# Mutating a nanobody against an Aureimonas DUF4174 protein

The starting design was a 120-residue nanobody (VHH), modelled against a site made mostly of loops on a DUF4174 domain-containing protein from Aureimonas.

Target sequence, possibly one domain of the protein: MANPLAAVRWEQRVLLLFGREPAIQEQMGKLAIDENGLIERRLLVLSVDATVETFAGQPPAMLPSATDLRRQFGVDADSFYTAVLVGLDGGEKWRSTEITAPETIFAVIDAMPMRRAGSEPPRQP

Starting nanobody: EVQLVESGGGLVQAGGSLRLSCAASGFTIRDFNAYWYRQAPGKEREWVAAINTEGSAGYADSVKGRFTISRDNSKNTVYLQMNSLKPEDTAVYYCNVYSDSIYRPLFDYWGQGTQVTVSS

Structure prediction before any mutation:
């Protein structure tokens, strides 16, 4: 899985915003309202148009190419907008072709086991 | 039926080592991420280590360099090698197997835990 994002494996979750500039800018505007929410969740936010740029988080020394990310996540270059959330394990956890409230994205992250550690007792047989 | 059984816990002096095992039955562990968590008395459960299906391993800062997670798919088992143990490592250790991929059904199973006690 995910050679392009190997450098952040187990360090940051990644939100990939694929698409055209107007849609990406709208999504980034919503995310900017809660910058602390991004930091708390260790969320690296990358915009992916013709090039890859960092919106939030700690970018690796070398960003992956837009071509490699589109191939890895199966996002067509002419897609108007696709957001993909990648977990700490490198796996895809969520995607949408619509601009999404940050609270929805945060809820997906907050349900992940490493965010919920200490909140649920072990299951019994 | 799905089961996870931890073993290998016990009493050890500070500086010592233990290897925990998490044996899976009822499913093939190769297809899932595996995690170790621990919980000390009066504290919240905390993440310790994880390994994904590709073998990439991650660790909490408090255990980096001392603990190693590994898996042996032929034995359907996940391990936690714990070296240079400290009294602060005293806890019940839990194995968790988890998958929440959008391409697969949710899978979330826990073992019953194994006690590790590190004396000074």
């Amino acid at each position: 899985m995910a050679n392009p994002l190997a450098a952040v494996r187990w360090e940051q979750r990644v939100l990939l915003l694929f698409g055209r500039e107007p849609a990406i800018q709208e999504q980034m505007g919503k995310l900017a309202i809660d910058e602390n929410g991004l930091i708390e969740r260790r969320l690296l936010v990358l915009s992916v148009d013709a090039t890859v740029e960092t919106f939030a988080g700690q970018p690796p020394a070398m960003l992956p190419s837009a071509t490699d990310l589109r191939r890895q996540f199966g996002v067509d270059a002419d897609s108007f907008y696709t957001a993909v959330l990648v977990g700490l394990d490198g796996g895809e956890k969520w995607r949408s072709t619509e601009i999404t409230a940050p609270e929805t994205i945060f809820a997906v992250i907050d349900a992940m086991p490493m965010r919920r550690a200490g909140s649920e007792p072990p299951r019994q047989p | 039926e799905v089961q996870l059984v931890e073993s290998g816990g016990g009493l050890v002096q500070a500086g010592g080592s233990l290897r925990l095992s998490c044996a899976a039955s009822g499913f093939t562990i190769r297809d899932f991420n595996a995690y170790w968590y621990r919980q000390a008395p009066g504290k919240e459960r905390e993440w310790v280590a994880a390994i994904n299906t590709e073998g990439s391993a991650g660790y909490a800062d408090s255990v980096k360099g001392r603990f190693t997670i590994s898996r042996d798919n032929s034995k359907n088992t996940v391990y936690l090698q714990m070296n240079s143990l400290k009294p602060e490592d005293t806890a019940v250790y839990y194995c968790n197997v988890y998958s929440d991929s959008i391409y697969r059904p949710l899978f979330d199973y826990w073992g019953q835990g194994t006690q590790v006690t590190v004396s000074s």

Numbering runs sequentially along each chain and follows no antibody scheme. All structures, and all judgments of whether a mutation boosted, diminished or maintained binding, came from computation rather than experiment.

The nanobody's CDR2 loop gathered Ala50, Asn52 and Ser56 around target Trp10, while its Glu54 and framework Lys64 formed salt bridges with target Arg9 and Glu11, respectively. In CDR1, Asn33 hydrogen-bonded to target Asp89 and Tyr35 lay against target Met114. CDR3 set Tyr98 on target Pro113, with Asp100 and Ile102 against target Lys93. The nanobody's framework residues Tyr37, Arg45, Trp47 and Trp110 met the target's C-terminal stretch.

## Round 1: Asn33 to Arg and Tyr98 to Ile

Together, these mutations in CDR1 and CDR3 were predicted to diminish binding sharply. Asn33 had hydrogen-bonded to target Asp89, and Tyr98 had rested on target Pro113. The variant could not be placed reliably, so its contacts were unknown.

Arginine can pair with aspartate, but it may have been too long for a site that asparagine already reached. Isoleucine also lacks the flat ring that often suits proline. Either could have been responsible, and the starting design remained the current lead.

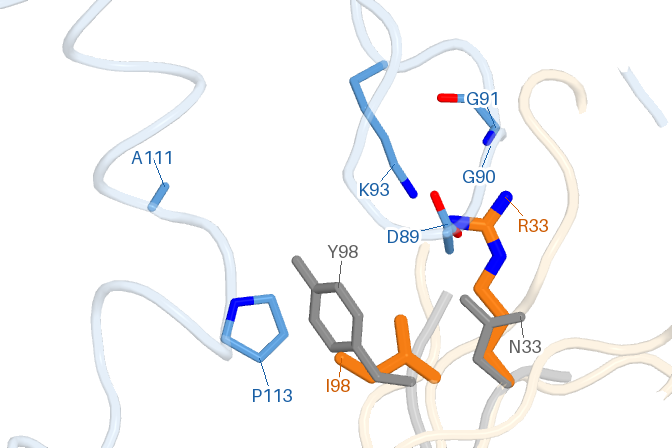
Asn33 to Arg and Tyr98 to Ile, laid onto the earlier pose near target Asp89 and Pro113, with old side chains gray, new ones orange and target residues blue. These views use one predicted model apiece and draw its polar contacts as dashes; only those that persist from model to model count as bonds in the text.

## Round 2: Glu54 to Gly and Asp100 to Leu

Replacing these two acidic residues greatly diminished predicted binding, and neither mutation was kept. Glu54 had formed a salt bridge with target Arg9, and Asp100 another with target Lys93. No dependable pose emerged, but neither glycine nor leucine can pair with a positive charge, so losing one or both bridges was a plausible cause.

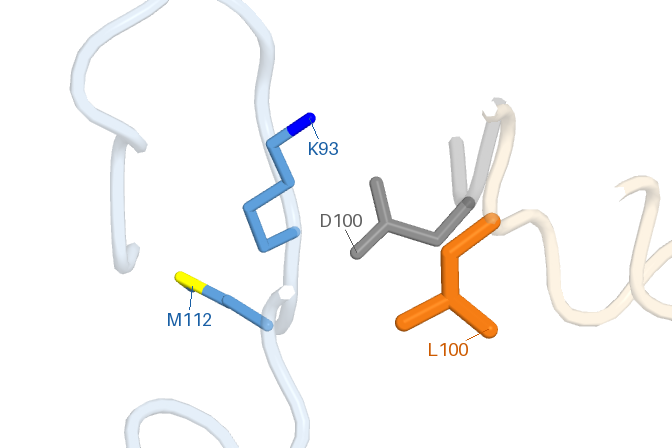
Asp100 to Leu, overlaid on the earlier pose beside target Lys93 and Met112.

## Round 3: Ala57 to Thr

Threonine at this CDR2 position was predicted to boost binding. Both the old alanine and the new threonine only grazed target Trp10, so the contacts did not explain the gain. Threonine favors extended backbones and might have steadied this part of the nanobody. The variant became the current lead.

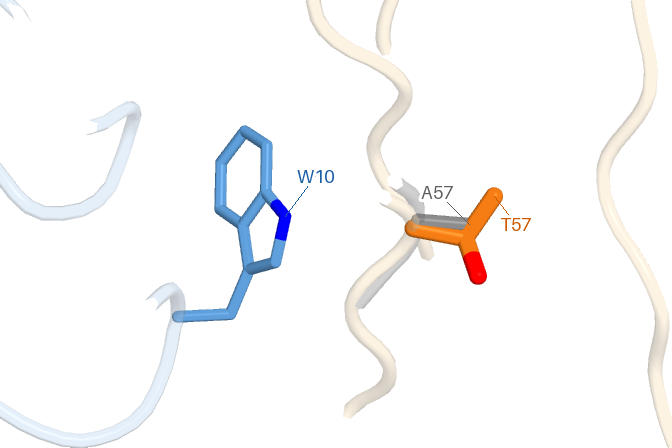
Ala57 to Thr beside target Trp10.

## Round 4: Ile51 to Met and Ser56 to Asn

Predicted binding fell steeply with this CDR2 pair, and the current lead stood. Ile51 had scarcely reached target Trp10, whereas Ser56 had hydrogen-bonded to it through both backbone and side chain. The variant's placement was uncertain. Asparagine's longer amide may have failed to reproduce serine's geometry, or methionine may have disturbed the packing beneath the loop.

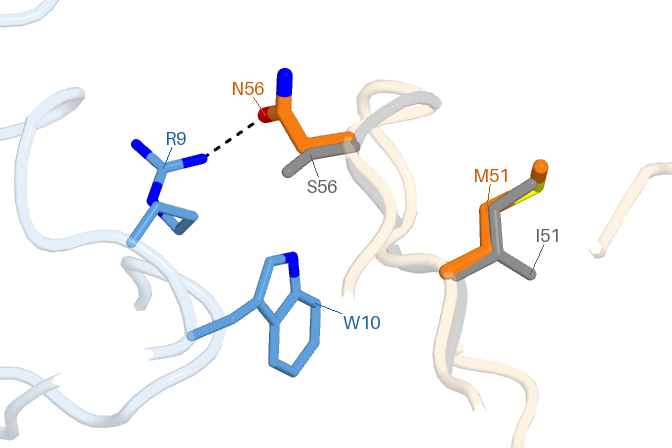
Ser56 to Asn and Ile51 to Met near target Arg9 and Trp10.

## Round 5: Asn33 to Ile, Ser56 to Tyr, Asp100 to Gln and Tyr103 to Leu

These mutations across all three CDRs were predicted to diminish binding severely and were dropped. Asn33 and Ser56 had hydrogen-bonded to target Asp89 and Trp10, respectively, while Tyr103 had only brushed target Glu92 and Arg95. Asp100 had bridged to target Lys93, though it also lay near the like charge of target Asp89.

Glutamine would ease that repulsion at the price of the salt bridge. With several polar contacts altered and no trustworthy pose, the loss could not be traced to one mutation.

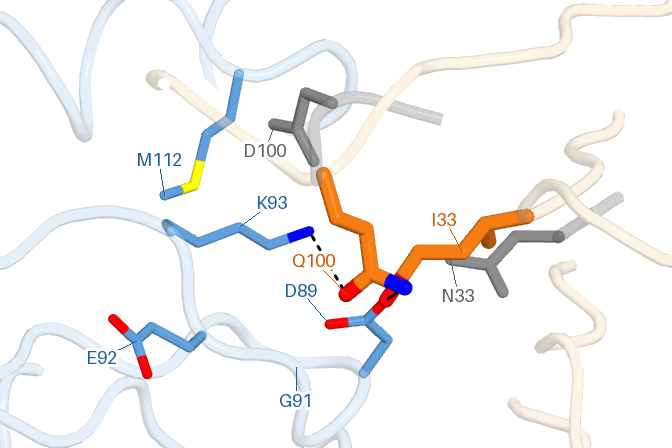
Asp100 to Gln and Asn33 to Ile near target Asp89, Glu92 and Lys93.

## Round 6: Ala50 to Arg

This single CDR2 mutation caused a large drop in predicted binding and was discarded. Alanine's methyl group had sat directly against target Trp10. The arginine variant found no convincing fit, suggesting that a long, charged side chain crowded the space occupied by the target's indole ring.

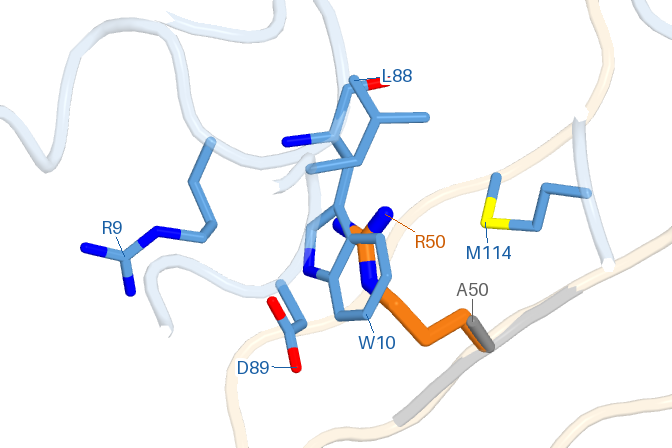
Ala50 to Arg, laid onto the earlier pose among target Trp10, Asp89 and Met114.

## Round 7: Tyr98 to His and Leu106 to Lys

A boost in binding was predicted for these two CDR3 mutations. His98 kept the contact that tyrosine had made with target Pro113, and position 106 had no lasting target contact before or after. Elsewhere, the nanobody's Asp100 gained packing against target Pro113, and its Trp110 against target Ala117.

The smaller ring may have let the surfaces settle closer, although its effect could not be separated from that of Lys106. Both joined Thr57 in the current lead.

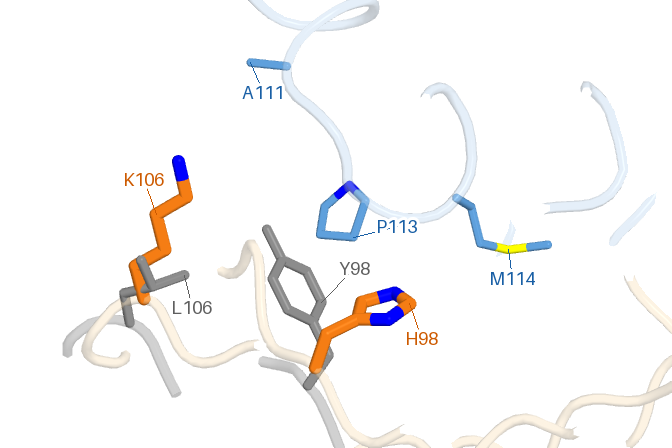
Tyr98 to His and Leu106 to Lys, with target Ala111, Pro113 and Met114.

## Round 8: Thr57 to Val and Gly58 to Ile

Making these CDR2 neighbors hydrophobic was predicted to diminish binding greatly, so the current lead was retained. Thr57 and Gly58 had made only glancing contact with target Trp10, and the variant had no reliable pose. Valine removed a hydroxyl, while isoleucine added bulk where there had been no side chain, possibly obstructing the target's tryptophan.

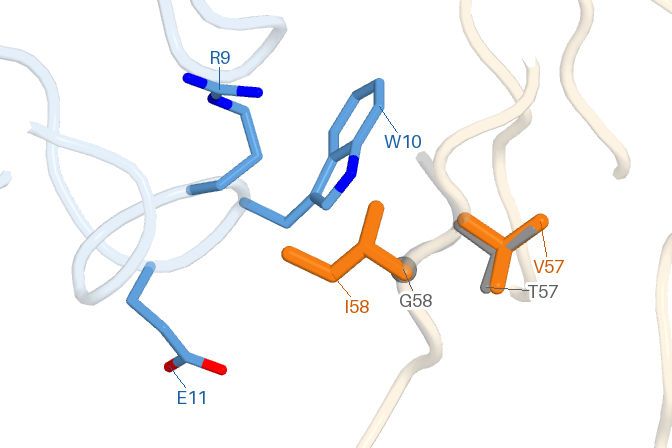
Gly58 to Ile and Thr57 to Val, overlaid on the earlier pose near target Arg9, Trp10 and Glu11.

## Round 9: His98 to Lys and Tyr103 to Trp

With this CDR3 pair, computed binding fell far below that of the current lead, and neither mutation advanced. His98 had lain against target Pro113, while Tyr103 had hardly met target Glu92. New contacts could not be assigned. As in round 1, position 98 lost its ring, hinting that the target's proline preferred a flat partner, but each time a second mutation clouded the comparison.

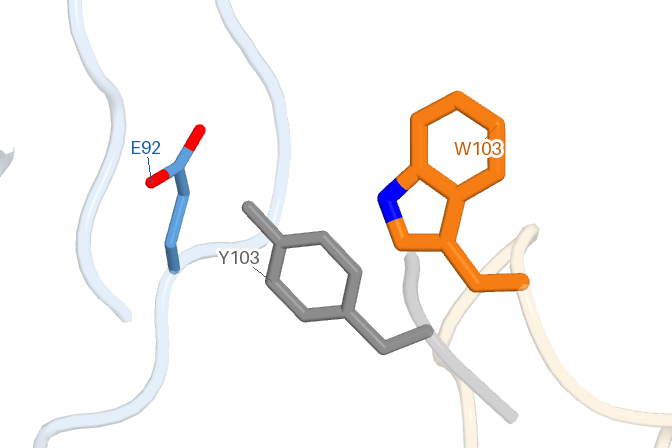
Tyr103 to Trp, laid onto the earlier pose beside target Glu92.

## Round 10: Tyr35 to Gly and Ile102 to Glu

These CDR1 and CDR3 mutations were expected to diminish binding heavily and were set aside. Tyr35 had touched both Trp10 and Met114 of the target, and Ile102 had lain along target Glu92 and Lys93. Although the variant's pose was unresolved, glycine would probably leave a cavity, and glutamate would bring a negative charge close to target Glu92.

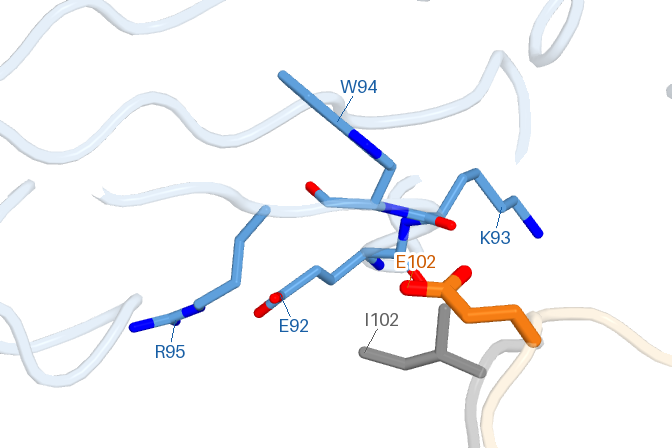
Ile102 to Glu, superimposed on the earlier pose along target Glu92, Lys93, Trp94 and Arg95.

## Round 11: Arg30 to Ser, Ala34 to Ile, Ser101 to Asn and Tyr103 to His

This combination was predicted to boost binding, and all four mutations entered the current lead. Where Tyr103 had merely skimmed target Glu92, His103 packed against it and formed a hydrogen bond. Asn101, like the serine before it, touched the target only lightly, and positions 30 and 34 made no persistent contact in either form.

The pose also shifted. The nanobody's Ile102 gained a backbone-to-backbone hydrogen bond with target Glu92, and its Glu44 and Trp110 settled against target Gly118 and Pro122, respectively. Its Tyr37 and Trp110 lost their packing on target Ala117. His103 offered the most direct explanation, though this round alone could not isolate it.

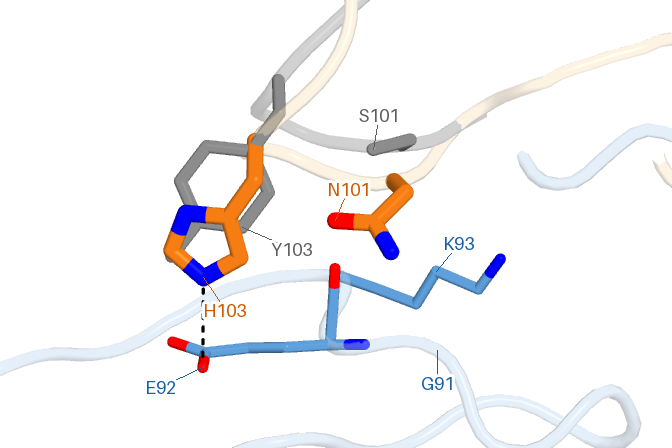
Tyr103 to His and Ser101 to Asn beside target Gly91, Glu92 and Lys93.

## Round 12: Tyr35 to Trp, Ile51 to Leu, Asn52 to Tyr and Ser56 to Thr

Modelled binding was much diminished by this set, leaving the current lead unchanged. All four original residues had bordered target Trp10: Tyr35 and Asn52 through packing, Ser56 through a hydrogen bond and Ile51 only marginally. Asn52 had also hydrogen-bonded to the backbone of target Asp89. No credible pose was found, perhaps because the bulkier residues at 35 and 52 overfilled this pocket.

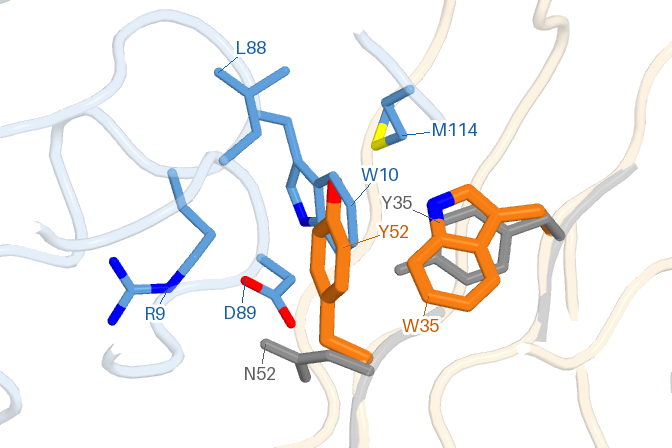
Asn52 to Tyr and Tyr35 to Trp, laid onto the earlier pose around target Trp10, Asp89 and Met114.

## Round 13: His103 to Tyr

Restoring tyrosine alone was predicted to diminish binding. The hydrogen bond and packing between His103 and target Glu92 gave way to a faint contact with target Arg95. The nanobody's Ile102 also lost its backbone hydrogen bond and packing with target Glu92, although its Tyr37 regained target Ala117.

This comparison isolated the value of His103, which was kept. Its compact ring probably offered a hydrogen bond at a distance that also let the neighboring backbones pair.

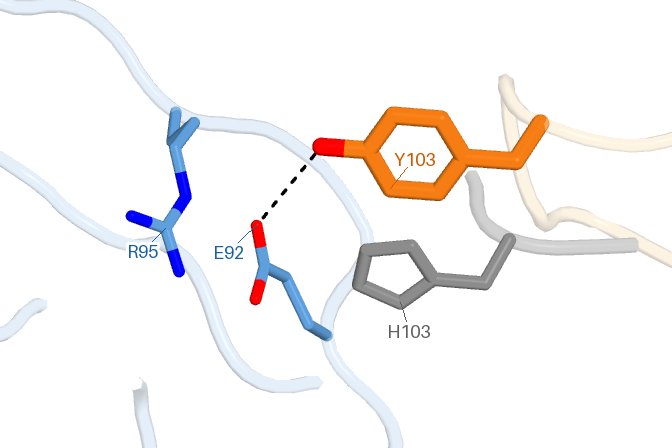
His103 to Tyr near target Glu92 and Arg95.

## Round 14: Gly58 to Phe

Phenylalanine at this CDR2 position brought a steep decline in predicted binding, so glycine stayed. Gly58 had only just reached target Trp10, and the variant could not be positioned with confidence. Together with round 8, this suggested that the site needed either the room or the backbone freedom that glycine provides. A residue with little contact can still be hard to replace.

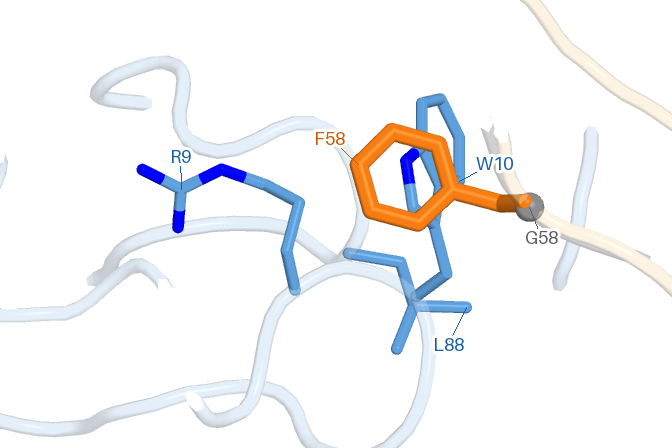
Gly58 to Phe, overlaid on the earlier pose near target Arg9, Trp10 and Leu88.

## Round 15: Tyr35 to Trp, Glu54 to Asn, Asp100 to Ala and Asp108 to Tyr

Enlarging one ring and removing three acids was predicted to diminish binding strongly, and none of the mutations was adopted. In the current lead, Tyr35 lay against target Trp10 and Met114, Glu54 hydrogen-bonded to target Asn3, Asp100 bridged to target Lys93, and Asp108 only grazed target Arg116. Crowding at 35 or loss of the salt bridge could have explained the result, but no firm pose was available to distinguish the possibilities.

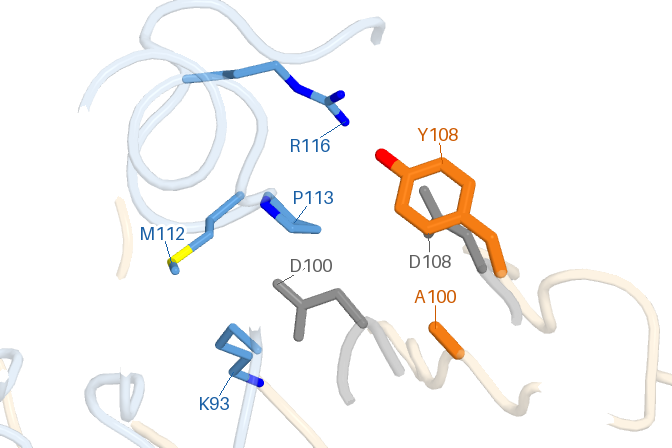
Asp100 to Ala and Asp108 to Tyr, laid onto the earlier pose near target Lys93, Pro113 and Arg116.

## Round 16: Ser30 to Arg and His103 to Tyr

Returning both positions to their starting residues diminished predicted binding, and the current lead held. Neither residue at position 30 engaged the target consistently. Tyr103 gave up histidine's hold on target Glu92 and only brushed target Lys93, Trp94 and Arg95. The nanobody's Ile102 again lost its backbone bond and packing with target Glu92, and its Glu44 left target Gly118. The resemblance to round 13 pointed to position 103 as the likely cause.

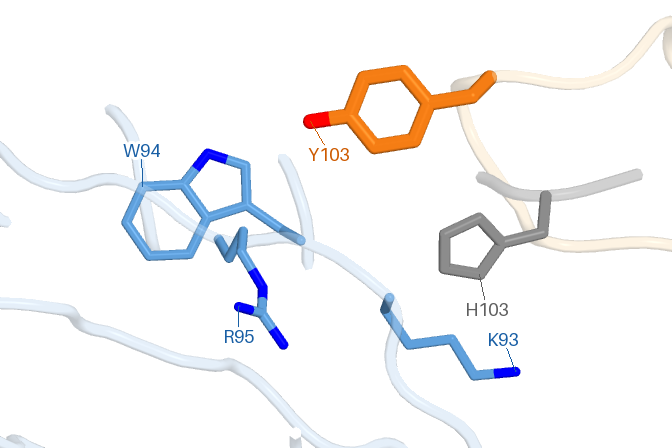
His103 to Tyr, with the old binder laid onto the new pose near target Lys93, Trp94 and Arg95.

## The final design and what the target favored

The best design came from round 11. It carried Arg30 to Ser, Ala34 to Ile, Ala57 to Thr, Tyr98 to His, Ser101 to Asn, Tyr103 to His and Leu106 to Lys. Together these were predicted to boost binding greatly over the start, with moderate confidence in the modelled interface.

Final nanobody: EVQLVESGGGLVQAGGSLRLSCAASGFTISDFNIYWYRQAPGKEREWVAAINTEGSTGYADSVKGRFTISRDNSKNTVYLQMNSLKPEDTAVYYCNVHSDNIHRPKFDYWGQGTQVTVSS

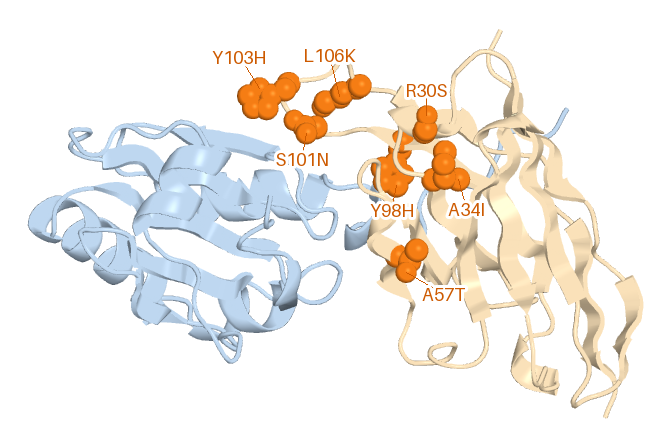
The whole final complex, with the target pale blue, the nanobody pale orange and side chains that differ from the start as orange spheres.

The predictions favored a close-fitting pocket for target Trp10, built from the nanobody's aromatic Tyr35 and Trp47, small Ala50 and Gly58, and short, polar Asn52 and Ser56. Threonine was preferred to alanine at neighboring position 57, for reasons the contacts left open. The nanobody's Asn33 and Asn52 supplied hydrogen bonds to target Asp89, and its Lys64 a positive partner for target Glu11.

In CDR3, the clearest predicted preference was histidine over tyrosine at 103, engaging target Glu92 alongside hydrophobic Ile102. The favored designs also kept a ring at 98 against target Pro113 and an acid at 100 beside target Lys93, although that evidence came only from combined mutations. The predictions argued against adding bulk around target Trp10, especially at nanobody positions 50 and 58, and more tentatively against giving up the established hydrogen bonds and salt bridges.